The target is a bacterial spore germination immunoglobulin-like domain-containing protein from Actinomycetes.

Target sequence: MASISTLSVTGTASTREKVALPDGGVLTVKLVSPDGEVLAASASVAGDGPTPFELSVDAALVPDPDTLRLWAMLRTDVGVWGTPELVTVREELQLSRVDA

Starting nanobody, numbered sequentially along the chain: QVQLQESGGGLVQAGGSLRLSCTTSGFTISTNIMSWFRQAPGEEREFVGEIWPSSGSTRYADSVKGRFTISRDNAKNTFYLQMNSLKTEDTAVYYCARLNYTYNSSNYSYSADPWGQGTQVTVSS

Predicted complex (target, then binder):
């Protein structure tokens, strides 16, 4: 089975406002095509501070990486933060409160 | 086993043309990012150009745009670099590579998996 070229999208996610977050939050990040398809998704445990994420996809599925978008949601015991709209790929993803 | 081998290098006069080949085995070039790099003595390896999988979109370093063209022949599992209007500063060892990319904004980093062994191109005045 031959390996293939990958495109990995990396970064960190954190809340836009500076708030103390409890342990055990769950960060979900999705890599979304311009057509609206989810190409990759990750879920990871989040704590206080920036949470790293990495998504990998076969390069053949991505005609133009500059068209990729991210969606994210951080669910914690004290609230839910996320990306209200899809955002461009970026190293530092800032999340907005979305549950209020 | 993944293998890449460059060929077609040699001595050519400035203004001339040369076509490099990269013969591959162990993978399908049309589903992979294929790239050419070059390295002059005492310098770091420099990006020349790439062809993106499936779409076949190409991009080139500014120093070679309009003079160099990348193509592939999927049936032969072979990847080419057509070099026209050669200049003495094009003198280098040329490498083909299969790449993986990591992308986190407009900045990219890459790793070759693997590099070819290289073929010498020498452009005389």
């Amino acid at each position: 089975m031959a390996s293939i070229s990958t495109l990995s999208v990396t970064g960190t996610a954190s809340t836009r406002e500076k708030v103390a977050l409890p342990d055990g939050g769950v960060l979900t990040v999705k890599l979304v095509s311009p057509d609206g398809e989810v190409l990759a998704a990750s879920a990871s445990v989040a704590g206080d501070g920036p949470t790293p994420f990495e998504l990998s996809v076969d390069a053949a599925l991505v005609p133009d990486p500059d068209t990729l978008r991210l969606w994210a949601m951080l669910r914690t015991d004290v609230g839910v933060w996320g990306t209200p709209e899809l955002v461009t790929v970026r190293e530092e993803l800032q999340l907005s409160r979305v549950d209020a | 086993q993944v293998q890449l081998q460059e060929s077609g290098g040699g001595l050519v006069q400035a203004g001339g043309s040369l076509r490099l080949s990269c013969t591959t085995s162990g993978f399908t070039i049309s589903t992979n990012i294929m790239s050419w790099f070059r390295q002059a003595p005492g310098e770091e390896r420099e990006f020349v150009g790439e062809i993106w999988p499936s779409s076949g979109s190409t991009r080139y370093a500014d120093s070679v745009k309009g003079r160099f063209t990348i193509s592939r022949d999927n049936a032969k599992n072979t990847f080419y670099l057509q070099m026209n209007s050669l200049k003495t500063e094009d003198t280098a060892v040329y490498y083909c590579a299969r790449l993986n990319y990591t992308y986190n904004s407009s900045n990219y980093s890459y790793s070759a998996d693997p590099w070819g062994q290289g073929t010498q191109v020498t452009v005389s005045s």

All structures and binding outcomes here are computational predictions, and none has been measured.

## Trial 1: Positions 32 and 108

What does N32T+Y108V do to the starting design?

Prediction: Affinity is lower, so the starting design stays as the baseline. There, binder Asn32 rests against target Ile4 and hydrogen-bonds to Ser5, while binder Tyr108 hydrogen-bonds to target Asp66. The variant cannot be placed reliably on the target. Valine has no side-chain hydrogen-bond donor, which may matter, but either swap could be responsible.

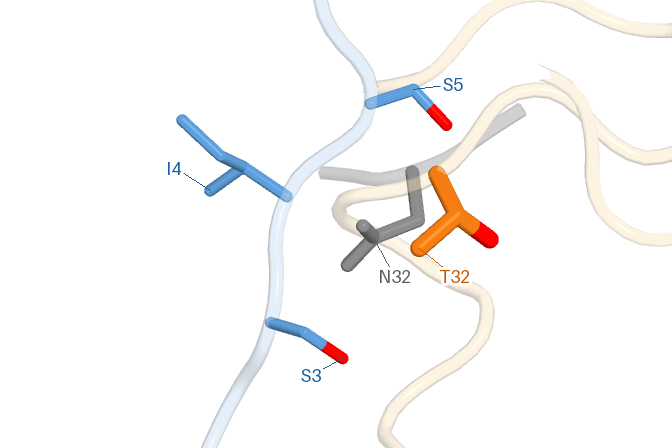
N32T beside target Ser3, Ile4 and Ser5, with the old side chain gray, the new one orange and target residues blue. Each close-up shows one of several predicted models, with close polar atoms joined by dashes; a bond that most other predictions lack is treated as absent in the text.

## Trial 2: Positions 54 and 55

How does S54G+S55Y fare in the binder's CDR2 loop?

Prediction: Affinity is higher, and both swaps enter the baseline. Binder Ser55 only grazes target Pro63, whereas Tyr55 lies against Leu61, Val62 and Pro63. Binder Gly54 gives up serine's hydrogen bond to the target's Ala60 backbone. Covering a nonpolar patch with an aromatic ring plausibly outweighs that loss.

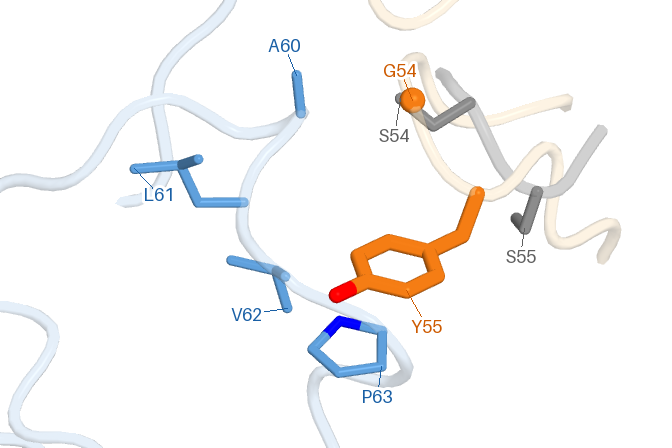
S54G+S55Y beside target Ala60, Leu61, Val62 and Pro63.

## Trial 3: Positions 57 and 103

What happens with S57R+Y103Q?

Prediction: The pair gives higher affinity and is carried forward. Binder Arg57 trades serine's hydrogen bond to the target's Pro63 backbone for a salt bridge with Asp64. In CDR3, Gln103 loses tyrosine's contact with target Leu7 but keeps the packing on Val89 and backbone bonds to Ser8 and Thr10. Matching the acidic loop's charge may explain the gain, though neither swap is tested alone.

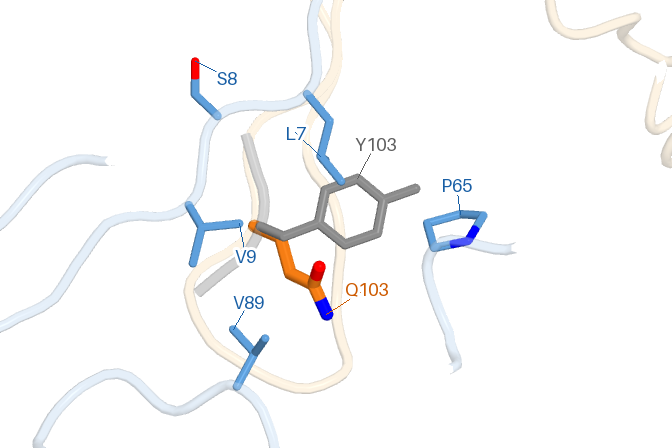
Y103Q among target Leu7, Ser8, Val9, Pro65 and Val89.

## Trial 4: Position 108

What does Y108R do by itself?

Prediction: Affinity is much higher, and Arg108 joins the baseline. The binder's tyrosine touches target Leu7 and Pro65 and hydrogen-bonds to Pro65 and Asp66. Arginine keeps the Pro65 packing and forms a salt bridge with Asp66. A long, positive side chain appears to suit this acidic spot far better than a neutral ring.

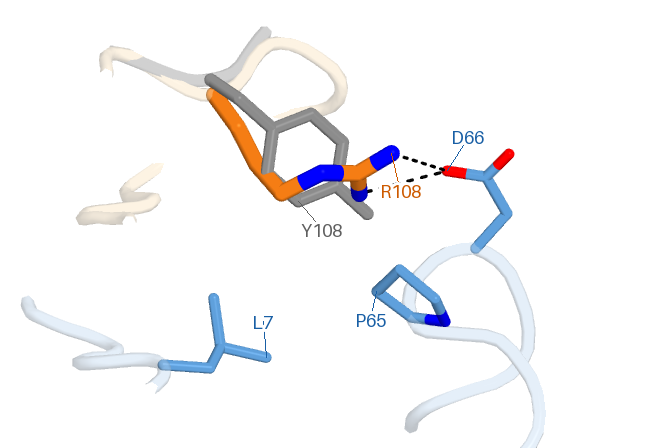
Y108R beside target Leu7, Pro65 and Asp66.

## Trial 5: Positions 54 and 105

Where does G54E+S105L leave the design?

Prediction: Affinity comes out lower, and the baseline stays. Binder Leu105 lies against target Arg90, Glu91 and Glu92, where serine makes little contact, while binder Glu54 only brushes target Ala60. Binder Tyr55 also loses target Leu61. That loss, or a greasy leucine among charged residues, could account for the decline.

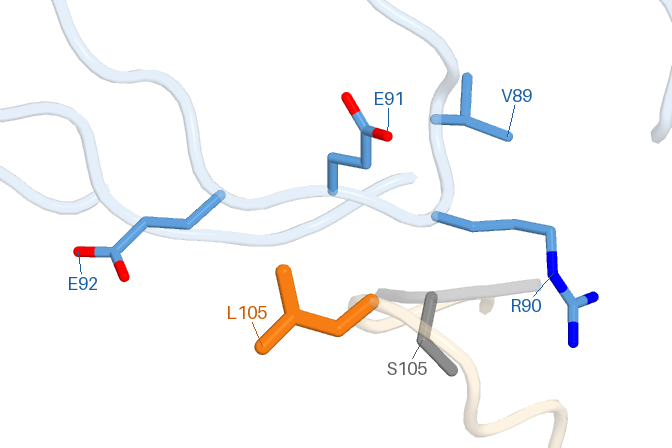
S105L near target Val89, Arg90, Glu91 and Glu92.

## Trial 6: Positions 104 and 108

How does N104K+R108N compare with the baseline?

Prediction: Its affinity is much lower, so neither swap is kept. Binder Lys104 gains a salt bridge to target Glu91 but loses asparagine's backbone bond there. Binder Asn108 makes no lasting contact, giving up target Pro65 and Asp66. The new salt bridge apparently cannot replace what Arg108 provides.

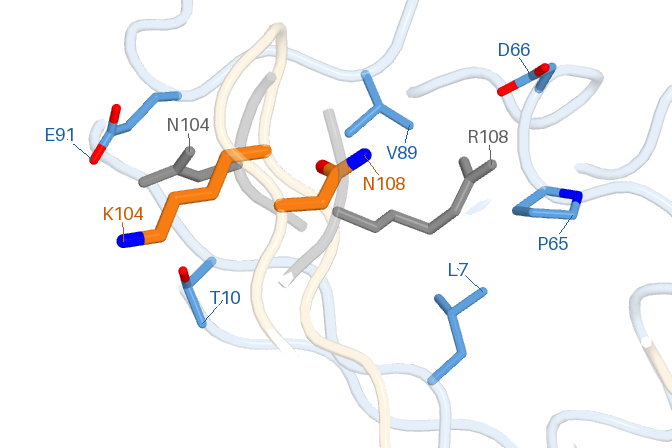
N104K+R108N with target Pro65, Asp66, Val89 and Glu91.

## Trial 7: Positions 103 and 108

What follows from Q103Y+R108K?

Prediction: Affinity is far lower, and the baseline holds. Binder Tyr103 adds contacts with target Leu7 and Pro65. Binder Lys108 keeps the salt bridge to target Asp66 but no longer rests on Pro65. Arginine's flat, charged tip may offer a fit that lysine lacks, although the tyrosine could share the blame.

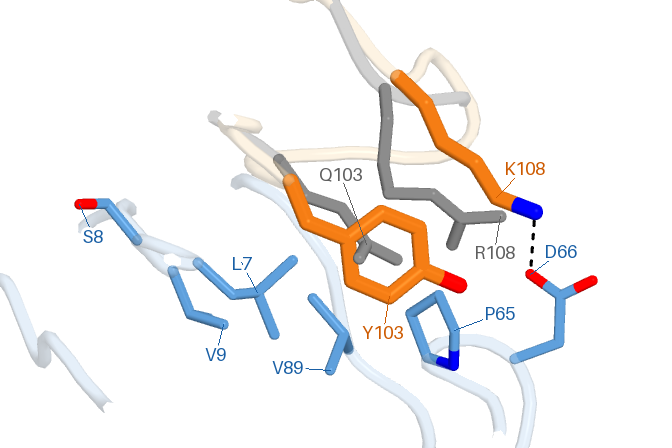
Q103Y+R108K among target Leu7, Pro65, Asp66 and Val89.

## Trial 8: Positions 54 and 106

What is the effect of G54L+S106G?

Prediction: Affinity is lower, and both swaps are dropped. Unlike glycine, binder Leu54 reaches target Val62 and Pro63, while binder residue 106 skims target Val89 either way. As with Glu54, binder Tyr55 loses target Leu61, suggesting that a larger neighbor disturbs the ring's seating.

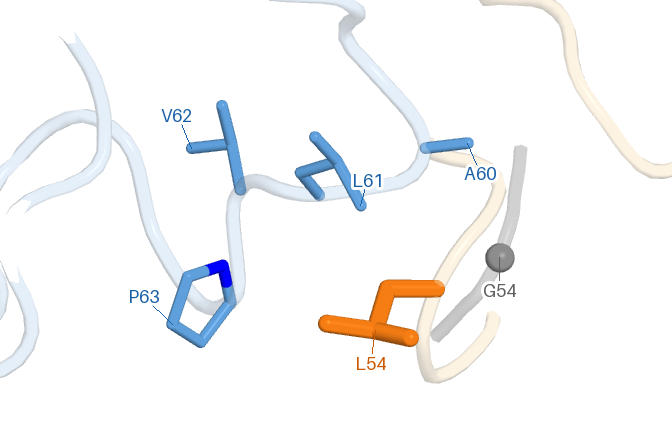
G54L beside target Ala60, Leu61, Val62 and Pro63.

## Trial 9: Positions 55 and 100

How does the design respond to Y55S+N100D?

Prediction: Much lower affinity leaves the baseline unchanged. Binder Ser55 gives up the target's Leu61–Pro63 patch apart from a glancing contact with Pro63. Binder Asp100 keeps asparagine's hydrogen bond to the target's Thr6 backbone but loses the one to its side chain. Either loss could contribute.

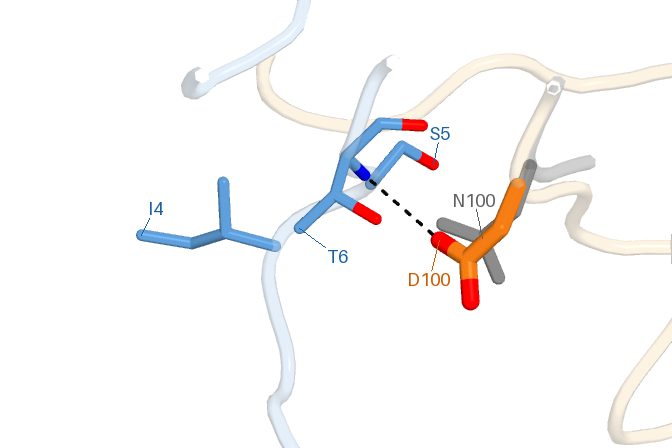
N100D next to target Ile4, Ser5 and Thr6.

## Trial 10: Position 55

What about Y55S alone?

Prediction: Affinity is again much lower, so Tyr55 stays. Serine seems too small and polar to cover target Leu61, Val62 and Pro63. Binder Trp52 gains hydrogen bonds to the target's Ala59 and Val62 backbone but loses its packing on Val62. This single swap shows how heavily the modelled baseline depends on Tyr55.

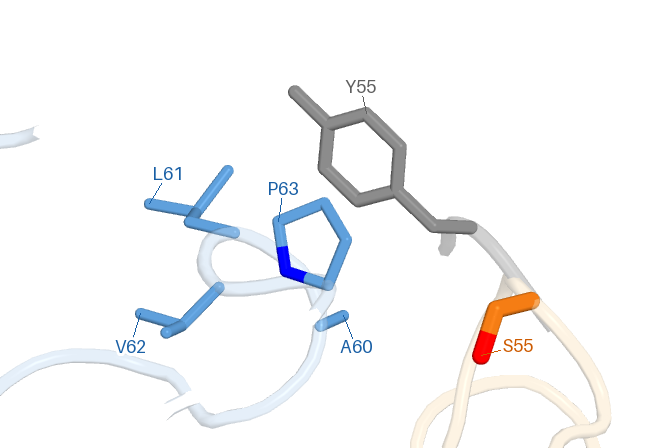
Y55S beside target Ala60, Leu61, Val62 and Pro63.

## Trial 11: Positions 55 and 103

What comes of Y55G+Q103I?

Prediction: The variant has far lower affinity and is set aside. Binder Ile103 keeps glutamine's backbone bonds and adds nonpolar contacts with target Leu7 and Val9. Binder Gly55, lacking a side chain, has no stable hold on the target. Given the Y55S result, the missing ring is the likelier cause.

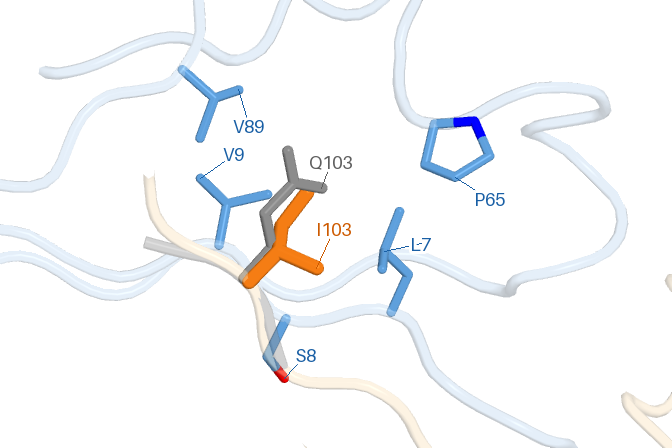
Q103I among target Leu7, Ser8, Val9, Pro65 and Val89.

## Trial 12: Position 101

How does Y101D turn out?

Prediction: Affinity is much lower, and Tyr101 is retained. In the baseline, its backbone pairs with target Thr6 and Ser8 along a strand. With aspartate, no dependable binding arrangement emerges. Backbone contacts alone don't explain this, though aspartate's weak tendency to form strands might play a part.

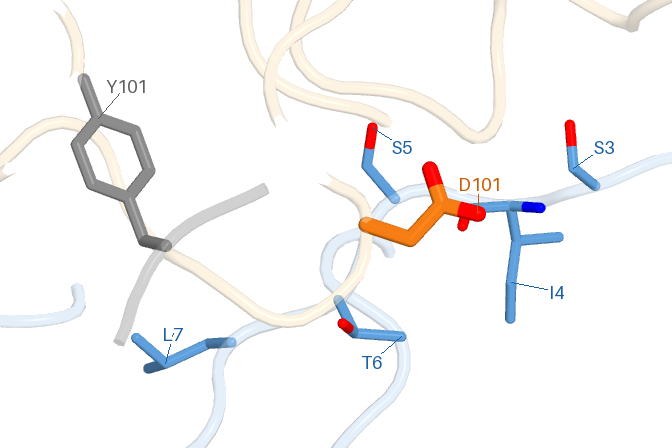
Y101D laid onto the earlier design's pose, beside target Ser3 through Leu7.

## Trial 13: Positions 100 and 103

What does N100R+Q103Y change?

Prediction: Affinity ends up far lower, and neither swap carries forward. Binder Asn100 hydrogen-bonds to both the backbone and side chain of target Thr6, which Arg100 hardly contacts. Binder Tyr103 adds packing against target Leu7, Val9 and Pro65. Arginine may be too long for the close polar fit, though its effect isn't isolated.

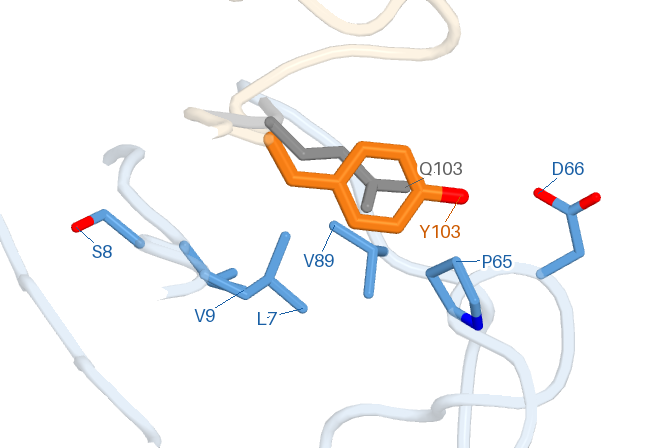
Q103Y among target Leu7, Val9, Pro65 and Val89.

## Trial 14: Positions 52 and 55

How does W52F+Y55F perform?

Prediction: Affinity is much lower, so the baseline stands. Binder Trp52 spans target Ala59, Val62 and Pro65, whereas the smaller phenylalanine reaches only Pro65. Binder Phe55 keeps no consistent contact with the patch that tyrosine covers. Aromatic character alone seems insufficient at this pair of positions, and ring size or polar groups may matter too.

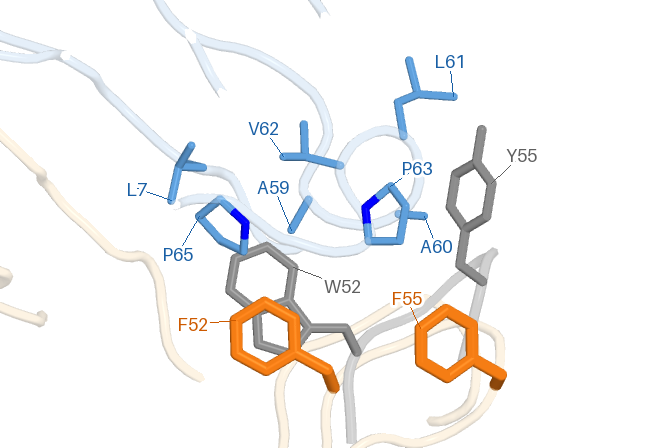
W52F+Y55F with target Ala59, Leu61, Val62, Pro63 and Pro65.

## Trial 15: Positions 98 and 108

What results from R98G+R108Y?

Prediction: The pair gives much lower affinity and is discarded. Binder Gly98 loses arginine's hydrogen bond to target Ser3. Binder Tyr108 touches target Leu7 and Pro65 but offers Asp66 a hydrogen bond in place of a salt bridge. Undoing trial 4 could explain the drop by itself, leaving the value of Arg98 uncertain.

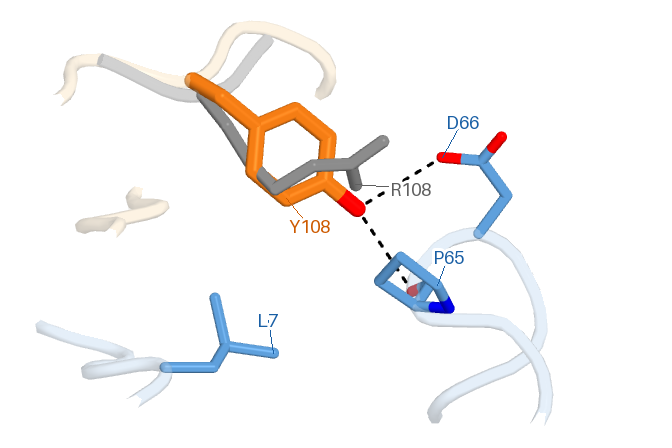
R108Y beside target Leu7, Pro65 and Asp66.

## Trial 16: Positions 100 and 101

Where does N100S+Y101R land?

Prediction: Affinity is far lower, and the baseline is kept. Binder Ser100 preserves the hydrogen bonds to target Thr6, and binder Arg101 still pairs with the target's Thr6 and Ser8 backbone, so local contacts don't explain the result. Farther off, binder Thr31 and Asn32 lose contacts along target Ser3–Ser5, possibly reflecting a shifted fit.

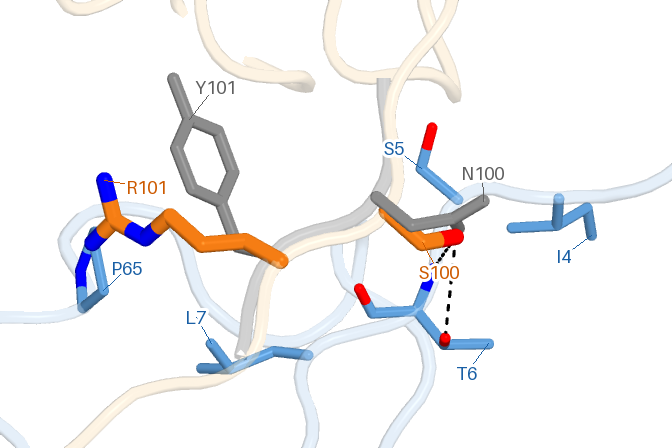
N100S+Y101R near target Ile4, Ser5, Thr6, Leu7 and Pro65.

## What the target favors

The best design is the baseline from trial 4, carrying S54G+S55Y+S57R+Y103Q+Y108R. Its predicted affinity is much higher than the starting design's, and its interface is modelled with confidence.

Final sequence: QVQLQESGGGLVQAGGSLRLSCTTSGFTISTNIMSWFRQAPGEEREFVGEIWPGYGRTRYADSVKGRFTISRDNAKNTFYLQMNSLKTEDTAVYYCARLNYTQNSSNRSYSADPWGQGTQVTVSS

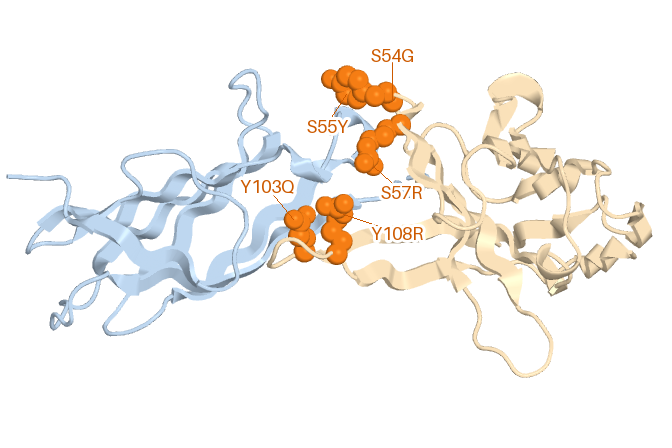
The whole final complex, with the target pale blue, the binder pale orange and side chains that differ from the start as orange spheres.

The predictions favor a binder that pairs with the target's strand and grips the surface from Ala59 to Asp66. Binder Tyr101 and Gln103 make backbone bonds along target Thr6–Thr10, with binder Asn100 holding target Thr6. On either side, binder Thr31, Asn32 and Ile33 bond to target Ser5, and binder Asn104 to target Glu91.

Single swaps give the firmest support to three binder side chains: a long, positive Arg108 against target Pro65 and Asp66, a broad Tyr55 over target Leu61–Pro63, and tyrosine over aspartate at 101. Paired swaps more tentatively favor a large Trp52, a small Gly54, a polar Asn100 and Gln103, and a positive Arg57 facing target Asp64 and Asp66.

The predictions argue against shrinking binder residue 55, crowding it from 54, replacing Arg108, or putting charge at 100 or 101. Extra contact is no guarantee either: every variant that adds packing at binder position 54, 103 or 105 has lower predicted affinity, though each also carries a second swap.